User: The target is a phage ABA sandwich domain-containing protein from Burkholderiales.

Target sequence: MEDRDFLKLAAKAAGLPLSSEWDSAREGILIGEGAGDLKPWNPLADNGEALQLAVTLRLWLHVEKYGASARRPGDAWLGCEAHKYGGIEAATRRAIVRVAAAIGKEQ

Starting nanobody, numbered sequentially along the chain: EVQLVESGGGVVQPGGSLRLSCAASGFTDFIFLMYWYRQAAGIERELIASIESGGGADYVDSVKGRFTISRDNSENTMYLQMNSLRAEDTGLYYCASLDSSSESVPLEENLYWGQGTLVTVSS

Predicted starting complex, target first:
């Protein structure tokens, strides 16, 4: 599954108004309700957007030396290895987005 | 090739104990996250416990206080100590580990799986 597919499902989970297009210049999917209000959104690349996504969905996080895990309460932990994603911050963002995408796919 | 091999299943009376093992081989790097699942006849597999490489363990409510997950990173082996066993604990017990090469949405599609070891709790 490609990164944009994860981002579309994560946006759905967060209730964000998805315009569904990938913007390579701004490295994100476009969120907004009209052409004049579109913003790029990529919590895989942006710490603040990832943190806000985790807050919105009330996710649980474990961050350790070798990776990060995330979940909703009651679900299994989903882990992302730091060395695969270029560091613990990137792995943490990815764990958040992948759990969010799983929630979005349920909807 | 990656392999997970469970062992230690068997027949035990209610209130008894078993210790399951999962030997992992063929991994080229450190295993971050490992899981135990179980499957009763006619039911979907269910997660029962997980353990991170640093030892952080988590359990579903139905096994808390009775089961203990642990791991030996030097041997790439995970264990499940099962105490106070009940008839509803009967089933196939699967070892699973994170497959870092897989990025599907459902968690279970991102795991390597063992073949399972049978636990039967009967009087």
């Amino acid at each position: 599954m490609e990164d944009r597919d994860f981002l579309k499902l994560a946006a759905k989970a967060a209730g964000l108004p998805l315009s569904s297009e990938w913007d390579s210049a701004r490295e994100g999917i476009l969120i907004g309700e009209g052409a004049g209000d579109l913003k790029p959104w990529n919590p895989l690349a942006d710490n603040g957007e990832a943190l806000q996504l985790a807050v919105t969905l009330r996710l649980w996080l474990h961050v350790e030396k070798y990776g990060a895990s995330a979940r909703r309460p009651g679900d299994a932990w989903l882990g992302c290895e730091a060395h695969k994603y270029g560091g613990i911050e990137a792995a943490t963002r990815r764990a958040i987005v992948r759990v969010a995408a799983a929630i979005g796919k349920e909807q | 090739e990656v392999q997970l091999v469970e062992s230690g299943g068997g027949v035990v009376q209610p209130g008894g104990s078993l210790r399951l093992s999962c030997a992992a081989s063929g991994f080229t790097d450190f295993i971050f996250l490992m899981y135990w699942y179980r499957q009763a006849a006619g039911i979907e597999r269910e997660l029962i416990a997980s353990i991170e490489s640093g030892g952080g363990a988590d359990y579903v409510d139905s096994v808390k206080g009775r089961f203990t997950i642990s791991r030996d990173n030097s041997e790439n082996t995970m264990y499940l100590q099962m105490n106070s066993l009940r008839a509803e604990d009967t089933g196939l017990y699967y070892c699973a580990s994170l497959d870092s090469s897989s990025e599907s949405v459902p968690l279970e599609e991102n795991l390597y799986w063992g073949q399972g070891t049978l636990v039967t709790v009967s009087s």

Expert: All structures and binding effects here are model predictions, so experiments might show something different.

User: What does L98R do to the nanobody?

Expert: Binder L98, in CDR3, rests against target E81. With arginine there, computed binding goes down sharply. The design has no reliable predicted placement on the target. Although arginine could in principle pair with E81, its long, charged side chain may not fit the space that leucine fills.

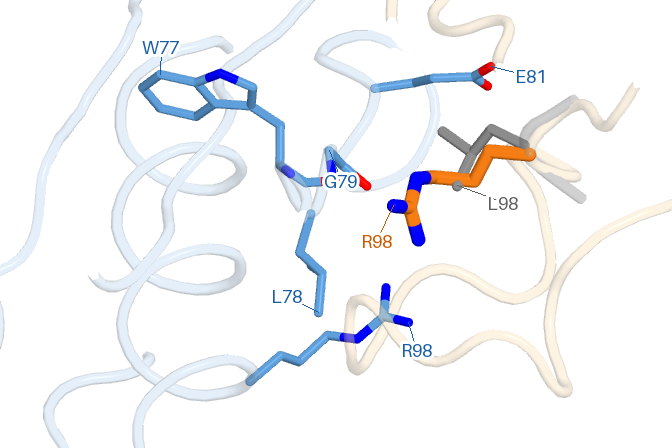
L98R overlaid on the parent's pose near target W77, G79, E81 and R98, with the old side chain gray, the new one orange and target residues blue. Throughout, dashed lines are the polar contacts of just the one model drawn; the description keeps to bonds found in a majority of the models.

User: How about S101M, in the same loop?

Expert: Binder S101 only grazes target K84. The design ranks far lower than the parent sequence, and its position on the target becomes uncertain. So faint a contact does not explain the drop, though the loop may have trouble accommodating a longer, hydrophobic residue.

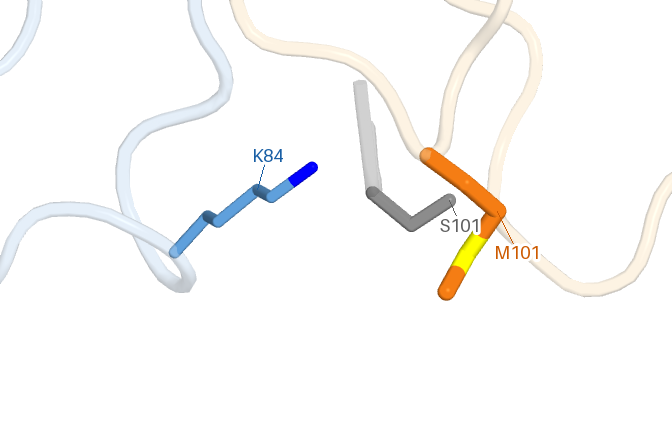
S101M beside target K84.

User: What happens with Y35N?

Expert: In CDR1, Y35 hydrogen-bonds to the backbone of target W77. Asparagine sends computed binding far down, leaving no dependable model of the complex. It can form hydrogen bonds too, but is probably too short to reach the same partner.

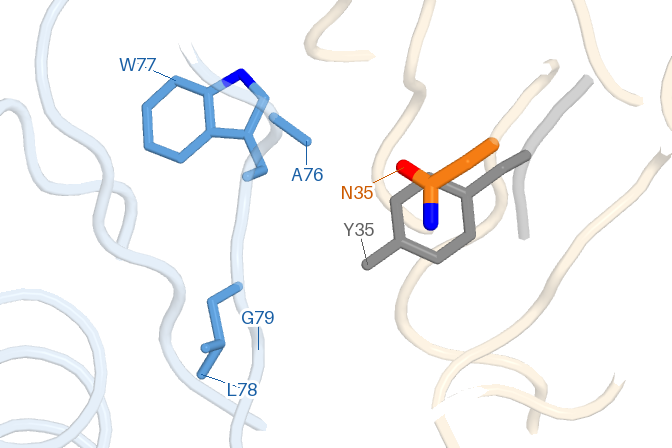
Y35N with the target stretch from A76 to G79.

User: And D58Q?

Expert: D58, in CDR2, forms a salt bridge with target R71 and lies against target W77. This design ranks much lower, and no clear binding arrangement emerges. Glutamine is polar but neutral, so losing the charge that pairs with R71 is a likely cause.

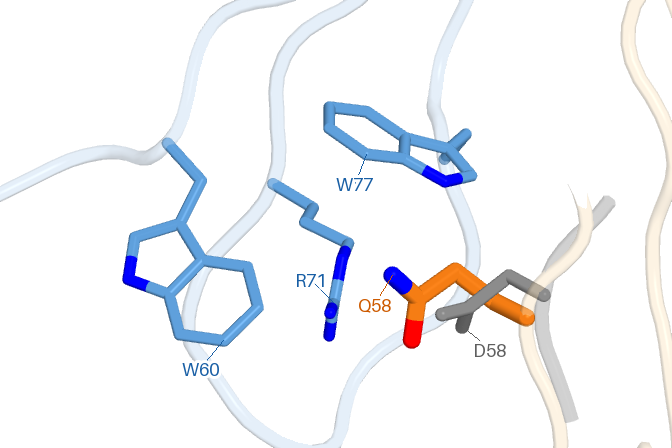
D58Q among target W60, R71 and W77.

User: What is the effect of S102G?

Expert: Binder S102, in CDR3, lightly brushes target K84 and R98. Computed binding goes down steeply, and the nanobody cannot be placed with confidence. Those light contacts explain little, but glycine may make the loop too flexible to hold its shape.

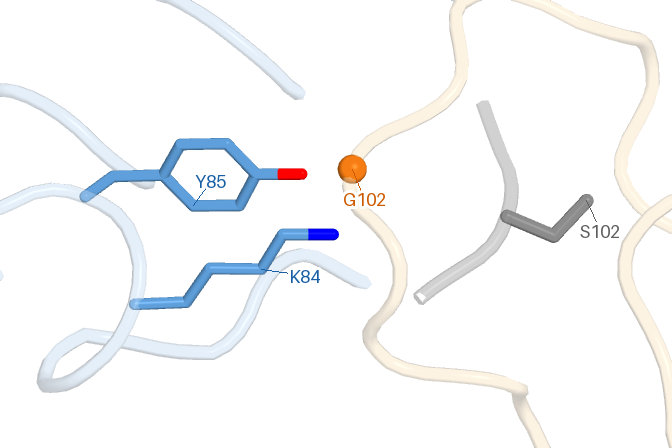
S102G superimposed on the parent's pose, near target K84 and Y85.

User: How does Y35M compare with the parent sequence?

Expert: The parent still has Y35 and its hydrogen bond to the target W77 backbone. Methionine ranks far lower, again without a trustworthy structure. Neither a short polar residue nor a flexible hydrophobic one replaces tyrosine, which suggests that the site needs a hydroxyl held out on a rigid ring.

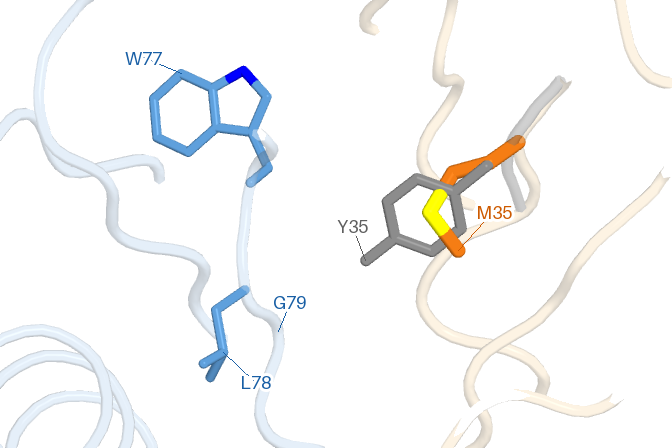
Y35M laid onto the parent's pose beside target W77, L78 and G79.

User: What about S53D?

Expert: S53, in CDR2, makes marginal contact with target E64 and Y66. Computed binding goes down. The new contacts cannot be read reliably, but an added negative charge may be repelled by target E64, which already has binder E52 close by.

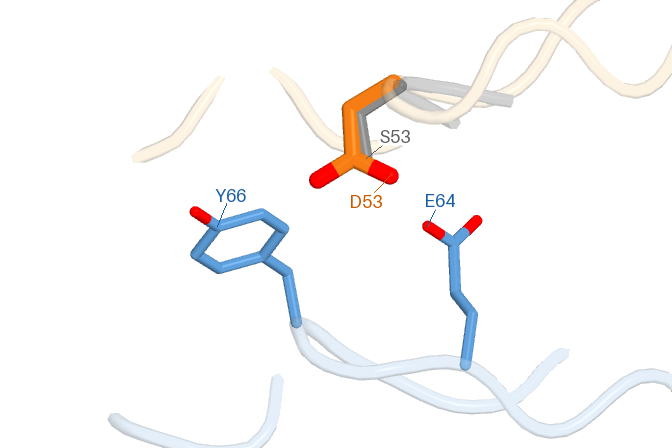
S53D overlaid on the parent's pose next to target E64 and Y66.

User: Where does D58Y rank?

Expert: This mutation replaces the aspartate that pairs with target R71 and leans on target W77. It ranks lower than the parent sequence, with no well-defined complex. An aromatic ring might recover some packing, which would fit a smaller loss than with glutamine, but it cannot supply the salt bridge.

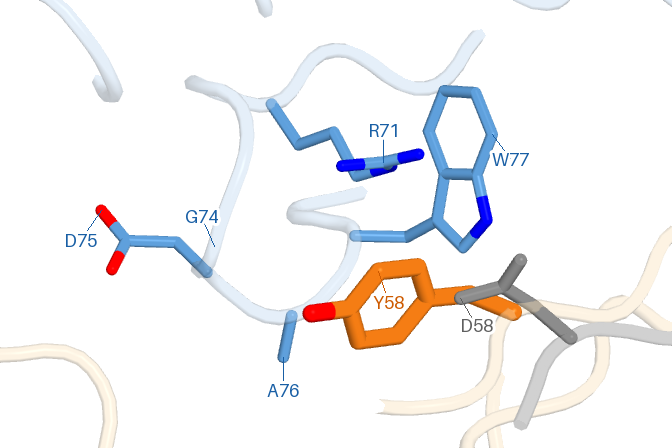
D58Y with target R71 and the stretch from G74 to W77.

User: What does F30I change?

Expert: F30, in CDR1, sits against target Y66. Computed binding goes up, and F30I becomes part of the parent sequence. In this design I30 gives up the packing with Y66 and only skims target E81, so the contacts do not account for the gain. A smaller hydrophobic residue may let the loop settle more comfortably.

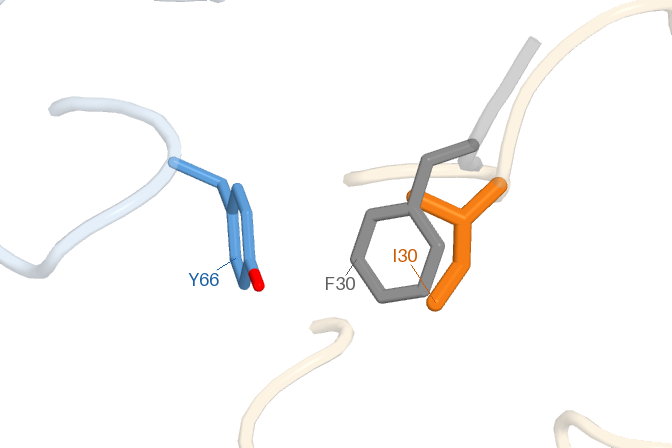
F30I beside target Y66.

User: And L107I, on that parent?

Expert: L107, in CDR3, lies against target A76 and L78. Computed binding is essentially unchanged, so the parent keeps leucine. Isoleucine touches the same residues, suggesting that this patch accepts either branching pattern in a hydrophobic side chain of this size.

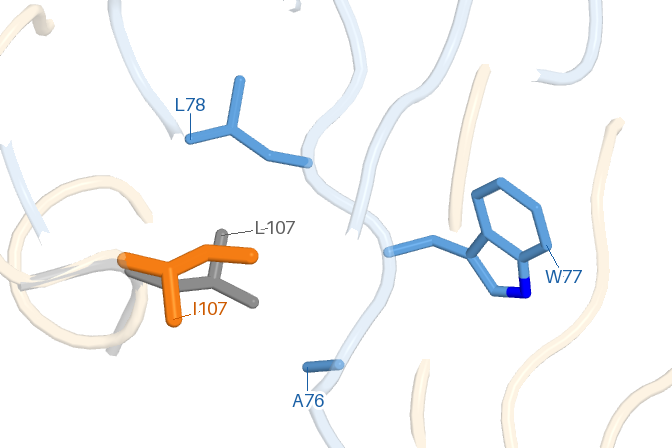
L107I near target A76, W77 and L78.

User: How does E103D fare?

Expert: Binder E103, in CDR3, nestles against target F6 and Y85, hydrogen-bonds to Y85 and forms a salt bridge with target R94. The aspartate design ranks far lower, and its binding geometry is unresolved. Since the charge is preserved, reach is the likely issue: a side chain one carbon shorter may not engage Y85 and R94 together.

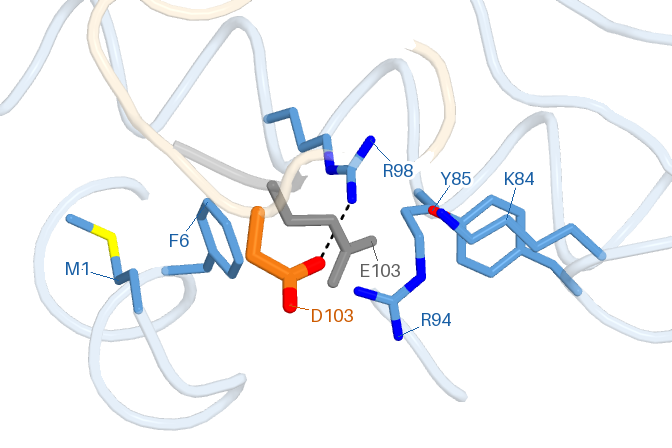
E103D among target residues including F6, Y85 and R94.

User: What follows from N110D?

Expert: N110, in CDR3, has just a glancing contact with target R98. Computed binding goes down a long way, and the prediction settles on no convincing complex. An acid near an arginine might look favorable, so the contacts leave this result unexplained.

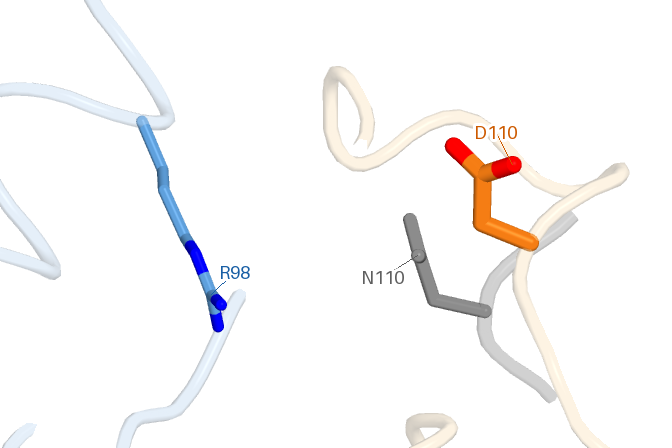
N110D near target R98.

User: What about S100R?

Expert: In the current parent, binder S100 hydrogen-bonds to target E81 and, through its own backbone, to target K84. With arginine the design ranks much lower and lacks a reliable placement. A bulky, positive side chain may crowd this part of CDR3 or be repelled by K84.

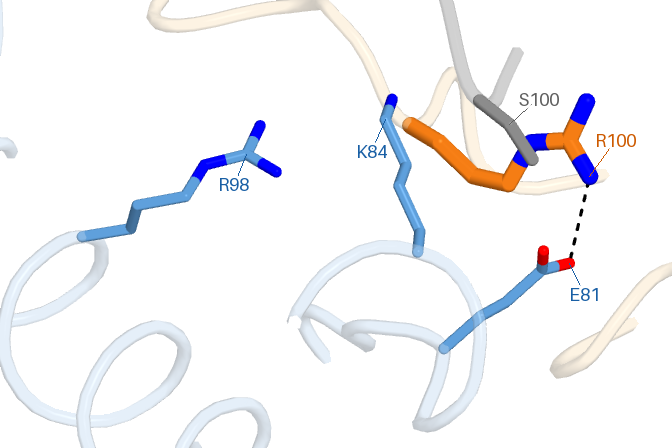
S100R with target E81, K84 and R98.

User: What does D58S do?

Expert: Binder D58 still pairs with target R71 and rests on target W77. Serine takes computed binding far down, and the bound arrangement is uncertain. Glutamine, tyrosine and serine differ widely in size, yet all fall short of aspartate, which points to the negative charge as the feature that matters.

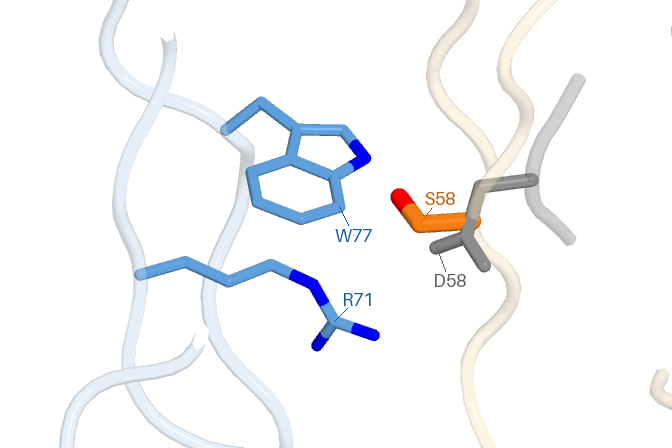
D58S beside target R71 and W77.

User: And G56A?

Expert: G56, in CDR2, has no consistent contact with the target. The design ranks higher, making F30I/G56A the parent sequence. A56 just reaches target H62. Elsewhere, binder I30 now packs against target Y66 and binder F32 against target S69, while binder L107 loses its packing with target A76. Alanine may stiffen CDR2 and subtly reseat the nanobody, since its own contact is so slight.

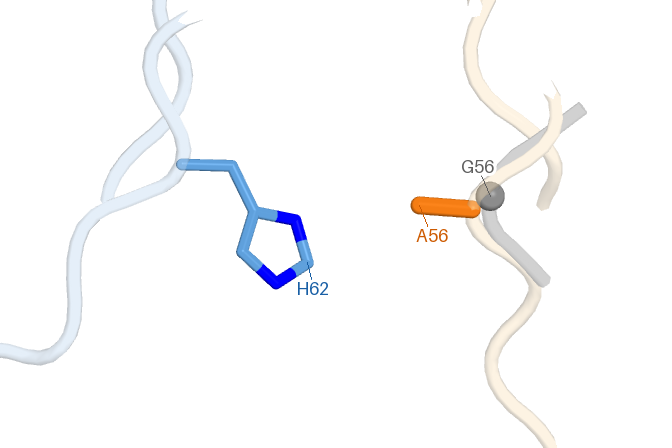
G56A next to target H62.

User: How does S102R turn out?

Expert: Binder S102 still sits at the fringe of target K84 and R98. Computed binding goes up, so the parent sequence becomes F30I/G56A/S102R. R102 only grazes K84, and binder S100 loses its hydrogen bond to target E81, so the contacts offer no clear reason. Taken with the glycine result, this may reflect an effect of the side chain on the shape of CDR3.

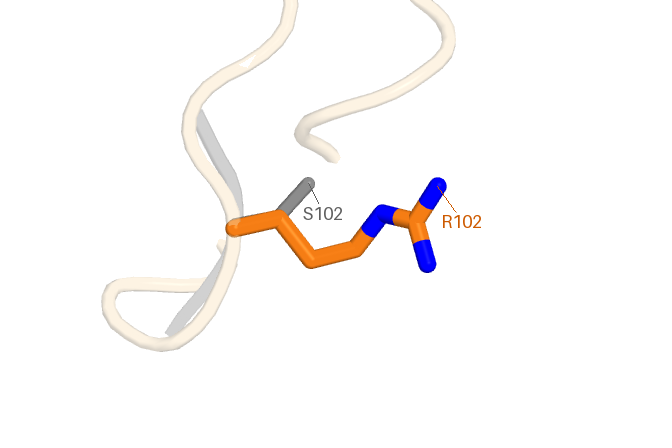
S102R, with no target residue near enough to be drawn.

User: What happens with S104Y?

Expert: S104, in CDR3, is in faint contact with target F6 and R98. This design ranks lower, and serine stays. Y104 merely brushes target R98. The hydrogen bond from binder S100 to target E81 returns, but binder I30, F32 and L98 lose their packing with target Y66, S69 and G79, respectively. The large ring seems to shift the interface while adding little of its own.

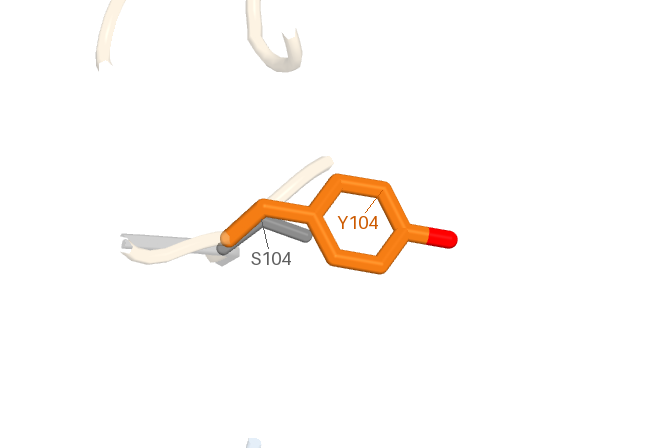
S104Y, with no target residue within drawing range.

User: What does L98R do in the current parent sequence?

Expert: Binder L98 now lies against target G79 as well as E81. Computed binding again goes down sharply, with no credible placement of the nanobody. The same result in both backgrounds suggests a local mismatch, with the site preferring a compact, nonpolar side chain.

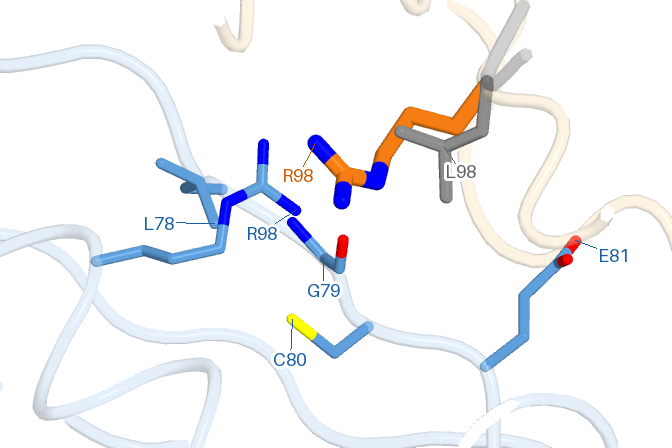
L98R superimposed on the parent's pose, near target L78 to E81 and target R98.

User: And S50V?

Expert: S50, in CDR2, makes only light contact with target W77. The design ranks far lower, so the mutation is not kept. V50 does pack against W77. Binder L33 and V105 also gain packing with target L78 and L9, respectively, and binder S100 regains its hydrogen bond to target E81. However, binder I30 loses its packing with target Y66, as does binder F32 with target S69, and the binder G54 backbone no longer hydrogen-bonds to target E64. Valine may act as a wedge, adding contact in one place while displacing more valuable ones.

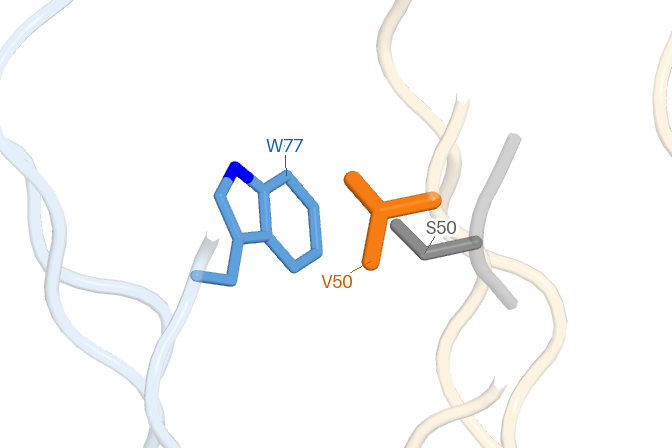
S50V beside target W77.

User: Which design ranks highest overall?

Expert: F30I/G56A/S102R does, with computed binding far above that of the starting nanobody and a confidently predicted interface.

Its sequence: EVQLVESGGGVVQPGGSLRLSCAASGFTDIIFLMYWYRQAAGIERELIASIESGGAADYVDSVKGRFTISRDNSENTMYLQMNSLRAEDTGLYYCASLDSSRESVPLEENLYWGQGTLVTVSS

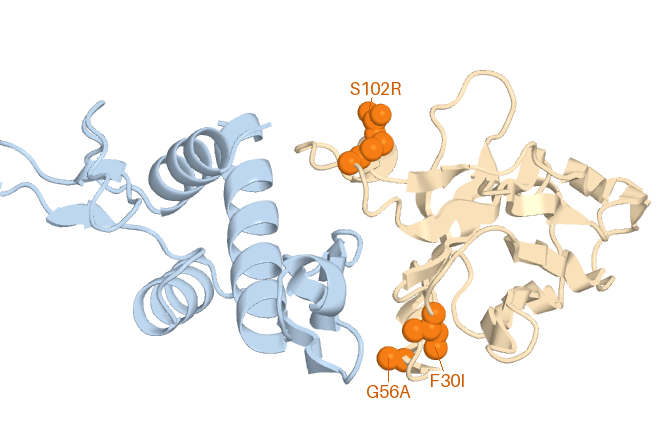
The whole final complex, with the target pale blue, the binder pale orange and the F30I/G56A/S102R side chains as orange spheres.

User: What does this target want from a binder?

Expert: The predictions favor polar anchors with a particular charge and reach. These are tyrosine at binder position 35 for the target W77 backbone, aspartate at 58 for target R71, and glutamate at 103 for target Y85 and R94.

Hydrophobic packing surrounds them in the modelled complex. Binder F32 covers target E64, Y66 to S69, and G79, while binder L33 and L47 meet target W77 and A76. Binder V105 sits among target M1, F6, A101, A102 and K105. Binder E52 adds hydrogen bonds to target H62 and S69, as does the binder G54 backbone to target E64. None of these positions is varied, so their preferences remain untested.

Elsewhere on the binder, the predictions favor isoleucine at 30, alanine at 56 and arginine at 102, although each makes little direct contact. They also favor leucine over arginine at 98, and accept leucine or isoleucine at 107. They disfavor shortening or neutralizing the acidic anchors, replacing Y35, adding aspartate at 53 or 110, placing glycine at 102, and putting bulkier residues in place of the serines at 50, 100, 101 and 104.